The target is a glutaredoxin from Muldoonvirus: MIKVYGLPKRVENCYACKRTRQVLDALGVEYKYHEIYEMAGVISWKPGMRAVMQEARAVHGHSSVPLVYSGDTYVGGLRKLLEHLESLGYDTDI

The starting design is a 70-residue minibinder: PFNYANKEITLDDLLYLYFQLQDFLADSEDEELQEKKRQLEAIMDKEEIDEEDYQEAKEIIKQMIRRINQ

Here is the predicted structure of the unmutated complex.
């Protein structure tokens, strides 16, 4: 199960978050997209998401979005996800 | 590298620019940019980012972009 942590879908200028979803959808890869913030007048962390992002920063040096895991295994951002998928036999040139 | 010509930083832009700047500056040796990156990170790591935080974060982002573009 691929887990993707990213910006709220309403944030349309986050290309990497959008492309991640586009690629996974097109390849038929099962994934869950977790929006890390809620934007309801103010910006606030969704439950548990601040801890997830802080751990990725502390443990993996990962400070950007998207943040991608395969199960409990750290993968990285968009580029690393594409490399991971190609290693599994997917064609990510789409 | 960052387009500031449109001038208004919306809430959506704030989130986008924060993470773009985090990635762009990960390996920067510019001490002023690293200090501003730390200040911005402290704001964005707050449980809730209110109006005052948003205005402060916008100003820090503008300063970072000006320095990157000079």

The binder's first helix lies across a largely hydrophobic patch that includes target Leu7, Tyr37, Met39, Ile43 and Val65. Its second helix and the following loop meet target Arg50, Arg57 and the strand from Ile43 to Trp45. All structures and effects on binding here are a prediction model's estimates, not measurements.

Round 1 is D12S/D23E/E48V. Binder Asp12 forms a salt bridge with target Arg10 and touches Val11, Asp23 rests on target Ser64, and Glu48 lies against target Val42 and Ser44. With these edits, the binder likely ranks above the starting design, and all are carried forward. The salt bridge and the Ser44 contact go, while the other contacts stay. Valine may suit the nonpolar target Val42 better than glutamate does, but no single edit can be credited.

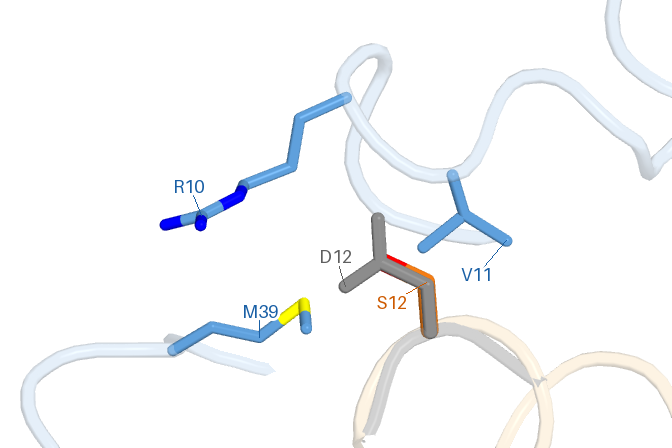
D12S beside target Arg10, Val11 and Met39, with the old side chain gray, the new one orange and target residues blue. Only one of the repeated predictions is pictured each time, with dashes for its possible hydrogen bonds; the text goes by what most predictions agree on, which may be fewer bonds.

Round 2 tries S12V, where the serine touches target Val11. The prediction is no gain, no loss, so serine stays. Valine also reaches target Met39, but contacts with target Asn13 and Ser64 lapse elsewhere, perhaps cancelling any benefit.

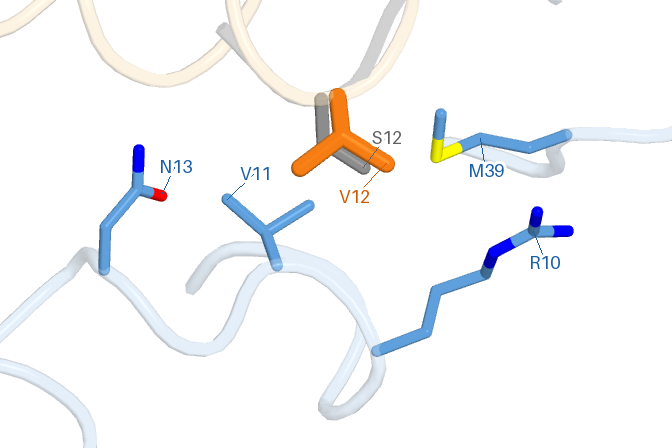
S12V near target Arg10, Val11, Asn13 and Met39.

Round 3, Y18F, changes a tyrosine that only grazes target Tyr37 and Arg57. It seems to hurt predicted binding. Phenylalanine still brushes Tyr37 and binder Leu15 picks up target Pro8, but contacts with target Asn13, Arg57 and Ser64 are lost. The hydroxyl may help seat the helix.

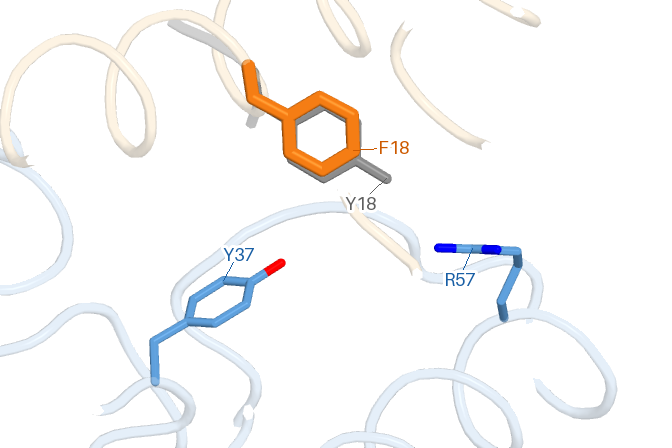
Y18F with target Tyr37 and Arg57.

Round 4 is L15S/K46M/V48N. Binder Leu15 nestles among target Leu7, Tyr37, Met39 and Ile43, the Lys46 backbone hydrogen-bonds to target Trp45, and Val48 touches target Val42. Modelled target engagement is reduced relative to the best design so far. Met46 keeps its bond, but Ser15 reaches only Tyr37, Asn48 has no steady partner, and hydrogen bonds elsewhere break. Lost hydrophobic packing is a plausible cause.

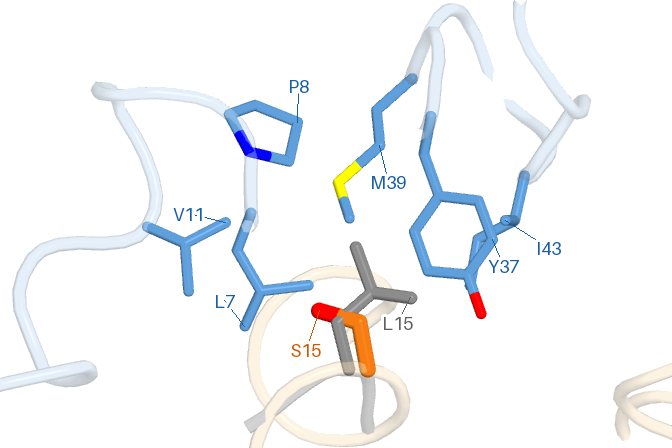
L15S among target Leu7, Tyr37, Met39 and Ile43.

Round 5 brings L11M/F19P/V48L. Binder Leu11 and Val48 touch target Ile43 and Val42 respectively, while Phe19 spans target Leu7, Ile36, Tyr37, Ser64 and Val65. With these edits introduced, predicted affinity falls sharply. Met11 and Leu48 keep their partners, but Pro19 holds only Ser64 and Val65. Proline is the main suspect, since it removes the aromatic ring and tends to disrupt helices.

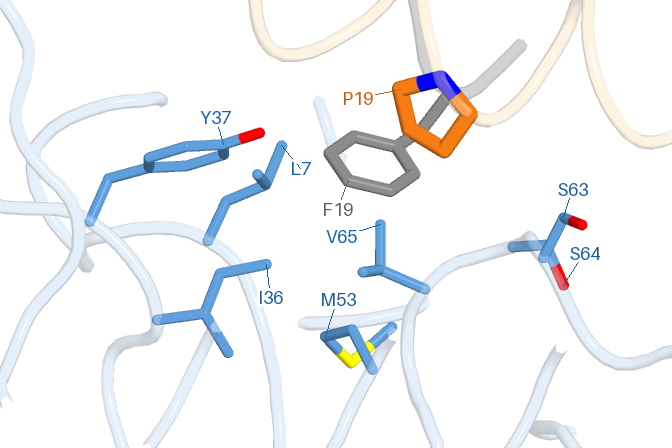
F19P facing target Leu7, Ile36, Tyr37, Ser64 and Val65.

Round 6 is Y4I/D13N/I49V. Binder Tyr4 grazes target Asn13, binder Asp13 hydrogen-bonds to it, and Ile49 meets target Ile43 through packing and a bond between backbones. The variant likely ranks below the best design so far. Ile4 has no steady contact and binder Glu23 leaves target Ser64, while positions 13 and 49 keep their interactions. These small changes don't clearly explain the loss.

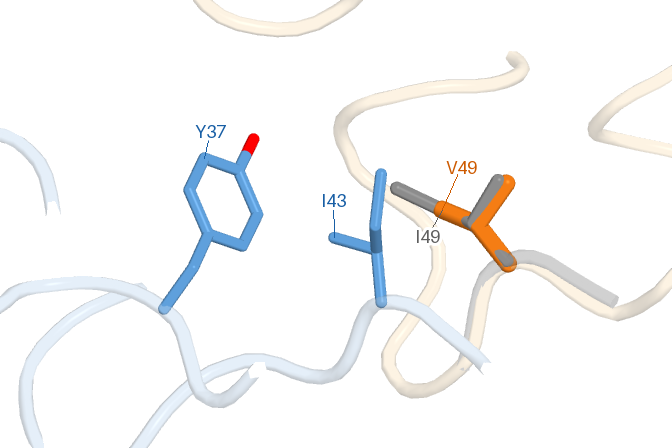
I49V beside target Tyr37 and Ile43.

Round 7, M44Y, replaces a methionine whose backbone hydrogen-bonds to target Tyr37 and Trp45. This one is a drop, predicted to bind far worse. The bonds survive, and only the packing of binder Glu41 on target Arg57 goes, which hardly explains so large an effect. The bulky ring may fit poorly.

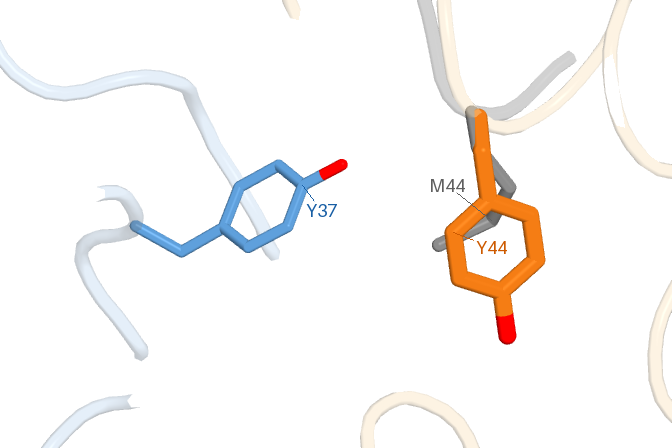
M44Y next to target Tyr37.

Round 8 tests F19H, at the ring lying against target Leu7, Ile36, Tyr37, Ser64 and Val65. In the model, it seems to hurt binding. Histidine hydrogen-bonds to target Tyr37 and the Ser63 backbone but gives up Leu7 and Ile36. The polar bonds apparently fail to repay the lost hydrophobic contact.

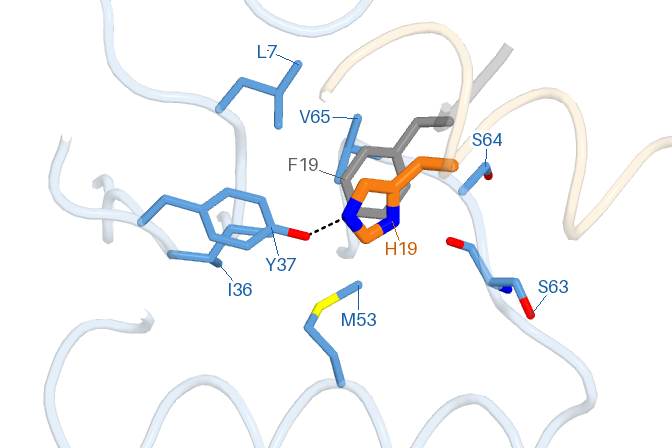
F19H with target Leu7, Ile36, Tyr37, Ser63 and Val65.

Round 9 is F19K/E41Q/M44K. Binder Phe19 covers the hydrophobic patch, Glu41 forms a salt bridge with target Arg57, and the Met44 backbone bonds to target Tyr37 and Trp45. Predicted engagement is greatly reduced, and the binder cannot be placed reliably. A charge on the patch and a lost salt bridge could both contribute.

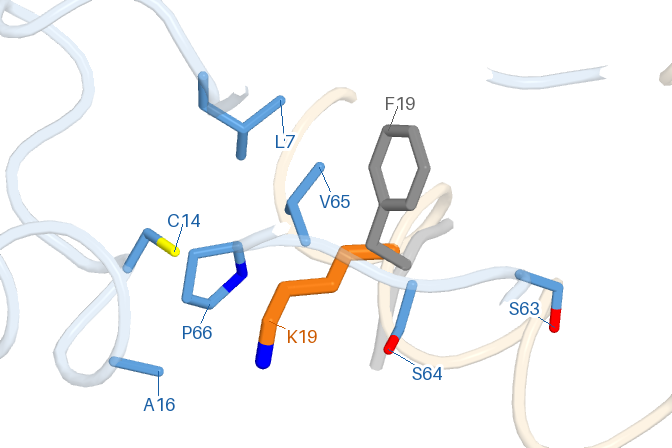
F19K near target Leu7, Cys14, Ser64 and Val65.

Round 10 combines L14T/L15Y/I49V. All three old residues meet target Ile43: Leu14 faintly, Ile49 along the strand, and Leu15 while also touching target Leu7, Tyr37 and Met39. Computed affinity falls steeply, leaving no trustworthy pose to inspect. Tyrosine may be too large for position 15, though the edits can't be separated.

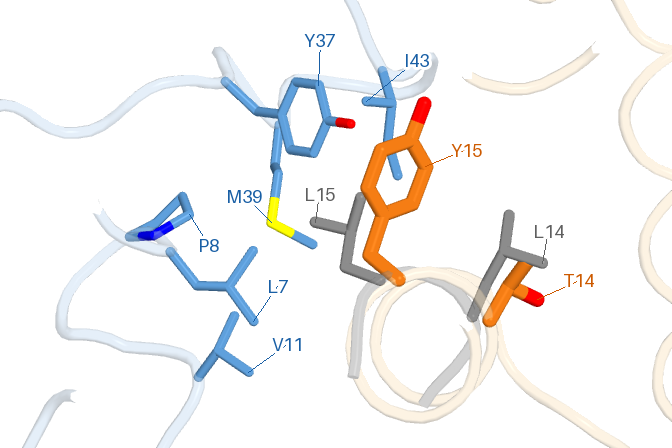
L15Y and L14T with target Leu7, Tyr37, Met39 and Ile43.

Round 11, S12D, returns the serine beside target Val11 to aspartate. The binder likely ranks alongside the best design so far, and serine stays. The salt bridge to target Arg10 reappears but seems worth little, perhaps because water competes for the charges. This suggests that the gain in round 1 comes from D23E, E48V or both.

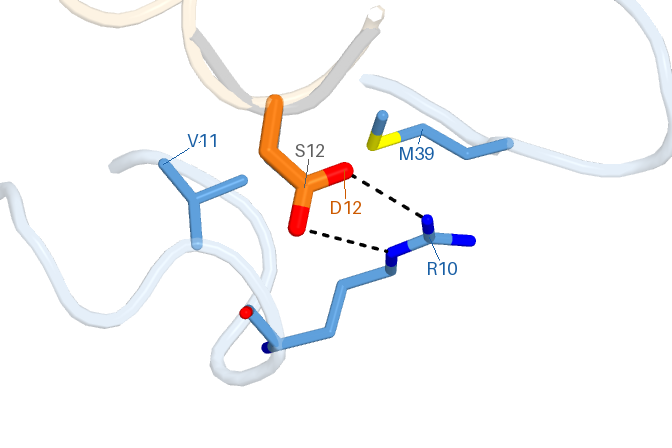
S12D beside target Arg10, Val11 and Met39.

Round 12 tries L15M, at the leucine among target Leu7, Tyr37, Met39 and Ile43. The variant is expected to bind worse and is dropped. Methionine keeps all those partners and adds target Pro8, so lost contacts aren't the explanation. Its more flexible chain may cost more to hold still.

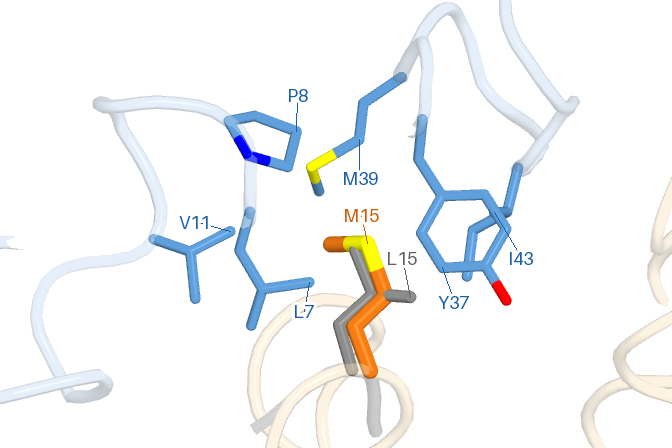
L15M among target Leu7, Pro8, Tyr37, Met39 and Ile43.

Round 13 is F19L, replacing the ring that stretches from target Ile36 and Tyr37 to Leu7, Ser64 and Val65. It seems to hurt predicted binding badly. Leucine retains only Leu7 and Val65. Hydrophobicity alone looks insufficient here, and a broad, flat ring probably matters.

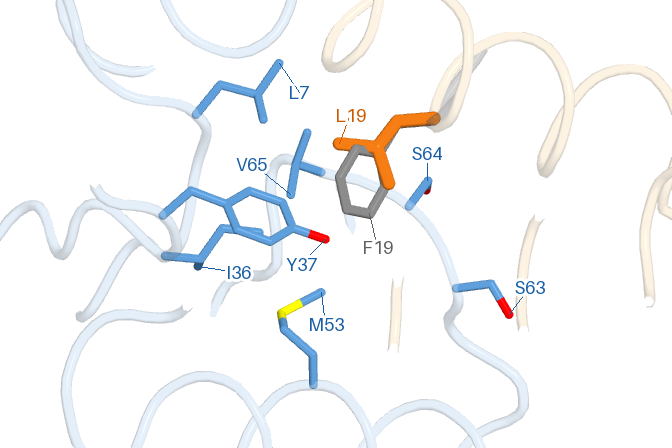
F19L facing target Leu7, Ile36, Tyr37, Ser64 and Val65.

Round 14, F19Y, adds a hydroxyl to that same ring on the hydrophobic patch. Modelled engagement improves, and the edit is carried forward. Tyrosine keeps target Leu7, Tyr37, Ser64 and Val65 and hydrogen-bonds to Tyr37, although the Ile36 contact and the bond from binder Met44 to Tyr37 go. It likely succeeds by adding a polar bond while preserving more packing than histidine does.

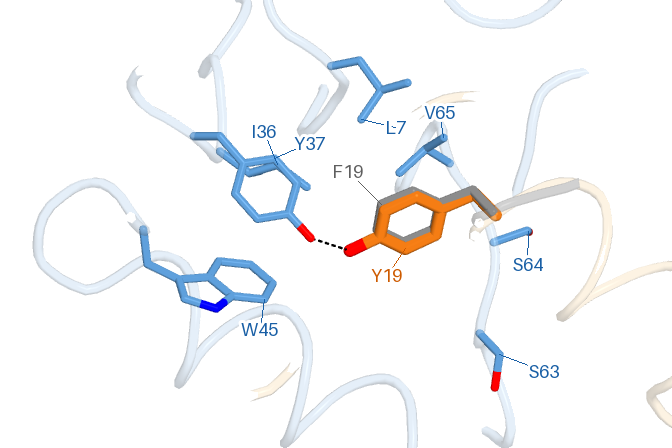
F19Y with target Leu7, Tyr37, Trp45, Ser64 and Val65.

Round 15 is E41D, at the glutamate that lies against target Arg57 and pairs with its charge. With E41D introduced, predicted affinity falls. Aspartate scarcely reaches the arginine, so the charge apparently needs the longer side chain to deliver it.

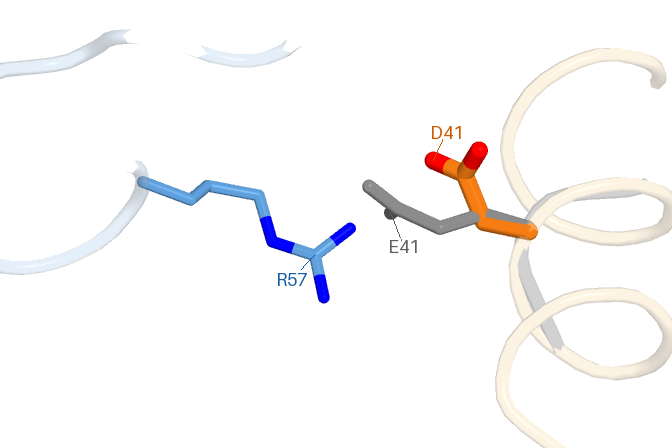
E41D opposite target Arg57.

Round 16 tries Q22R, where the glutamine only skims target Ser63. The binder likely ranks above the best design so far, so arginine is kept. It lies against target Arg57 and Ser63 and hydrogen-bonds to the Ser63 backbone, while the backbone of binder Tyr19 gains a bond to target Ser64. These gains presumably outweigh repulsion between the neighboring arginines.

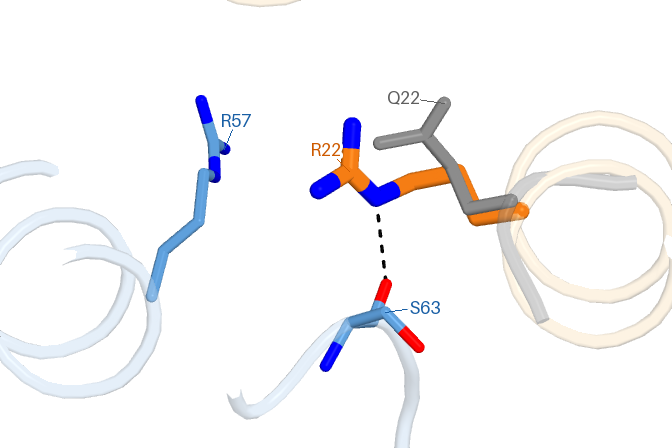
Q22R beside target Arg57 and Ser63.

Round 17 is L14R/L15V/Y19H. Binder Leu14 grazes target Ile43, while Leu15 and Tyr19 cover the hydrophobic patch, with Tyr19 bonding to target Tyr37 and Ser64. The variant is dropped, with far weaker predicted binding. No reliable pose emerges. Shrinking both central side chains while adding a nearby charge may undermine the patch.

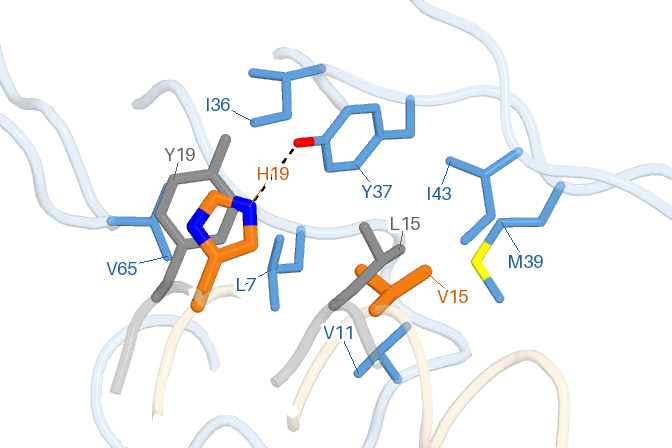
Y19H and L15V with target Leu7, Tyr37, Met39, Ile43 and Val65.

Round 18, Y19F, takes the hydroxyl off the tyrosine that hydrogen-bonds to target Tyr37. It seems to hurt computed binding. That bond disappears, although contacts with target Ile36 and Pro8 form and binder Met44 bonds to Tyr37 again. This supports a contribution from the hydroxyl itself.

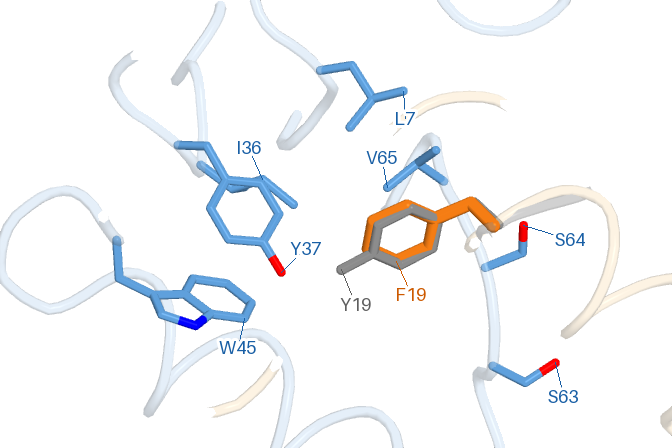
Y19F near target Leu7, Ile36, Tyr37, Ser64 and Val65.

The best design overall comes from round 16, carries D12S/F19Y/Q22R/D23E/E48V, and is predicted to bind far better than the start: PFNYANKEITLSDLLYLYYQLREFLADSEDEELQEKKRQLEAIMDKEVIDEEDYQEAKEIIKQMIRRINQ

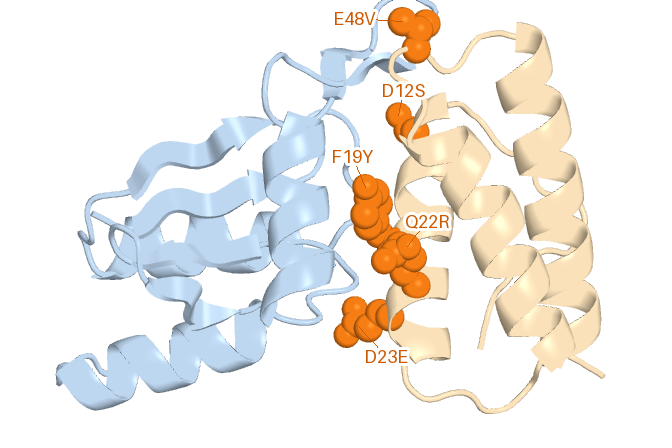
The final complex, with the target pale blue, the binder pale orange and side chains that differ from the start as orange spheres.

For this target, the predictions favor a helix that covers the hydrophobic patch with leucine at binder position 15 and a large aromatic at 19, preferably tyrosine bonded to target Tyr37. Around these they favor binder Tyr18, Arg22 reaching the target Ser63 backbone, and Glu41 reaching target Arg57. Binder residues 44 to 49 supply backbone hydrogen bonds to target Ile43, Trp45 and Arg50, with methionine preferred to tyrosine at 44. Binder Asp45 and Glu47 pair with the target's arginines, though neither is tested by an edit. Position 12 accepts serine, valine or aspartate.

The predictions argue against smaller or non-aromatic residues at 19, replacing Leu15 even with methionine, and shortening Glu41. They also give little reason to chase a salt bridge to target Arg10.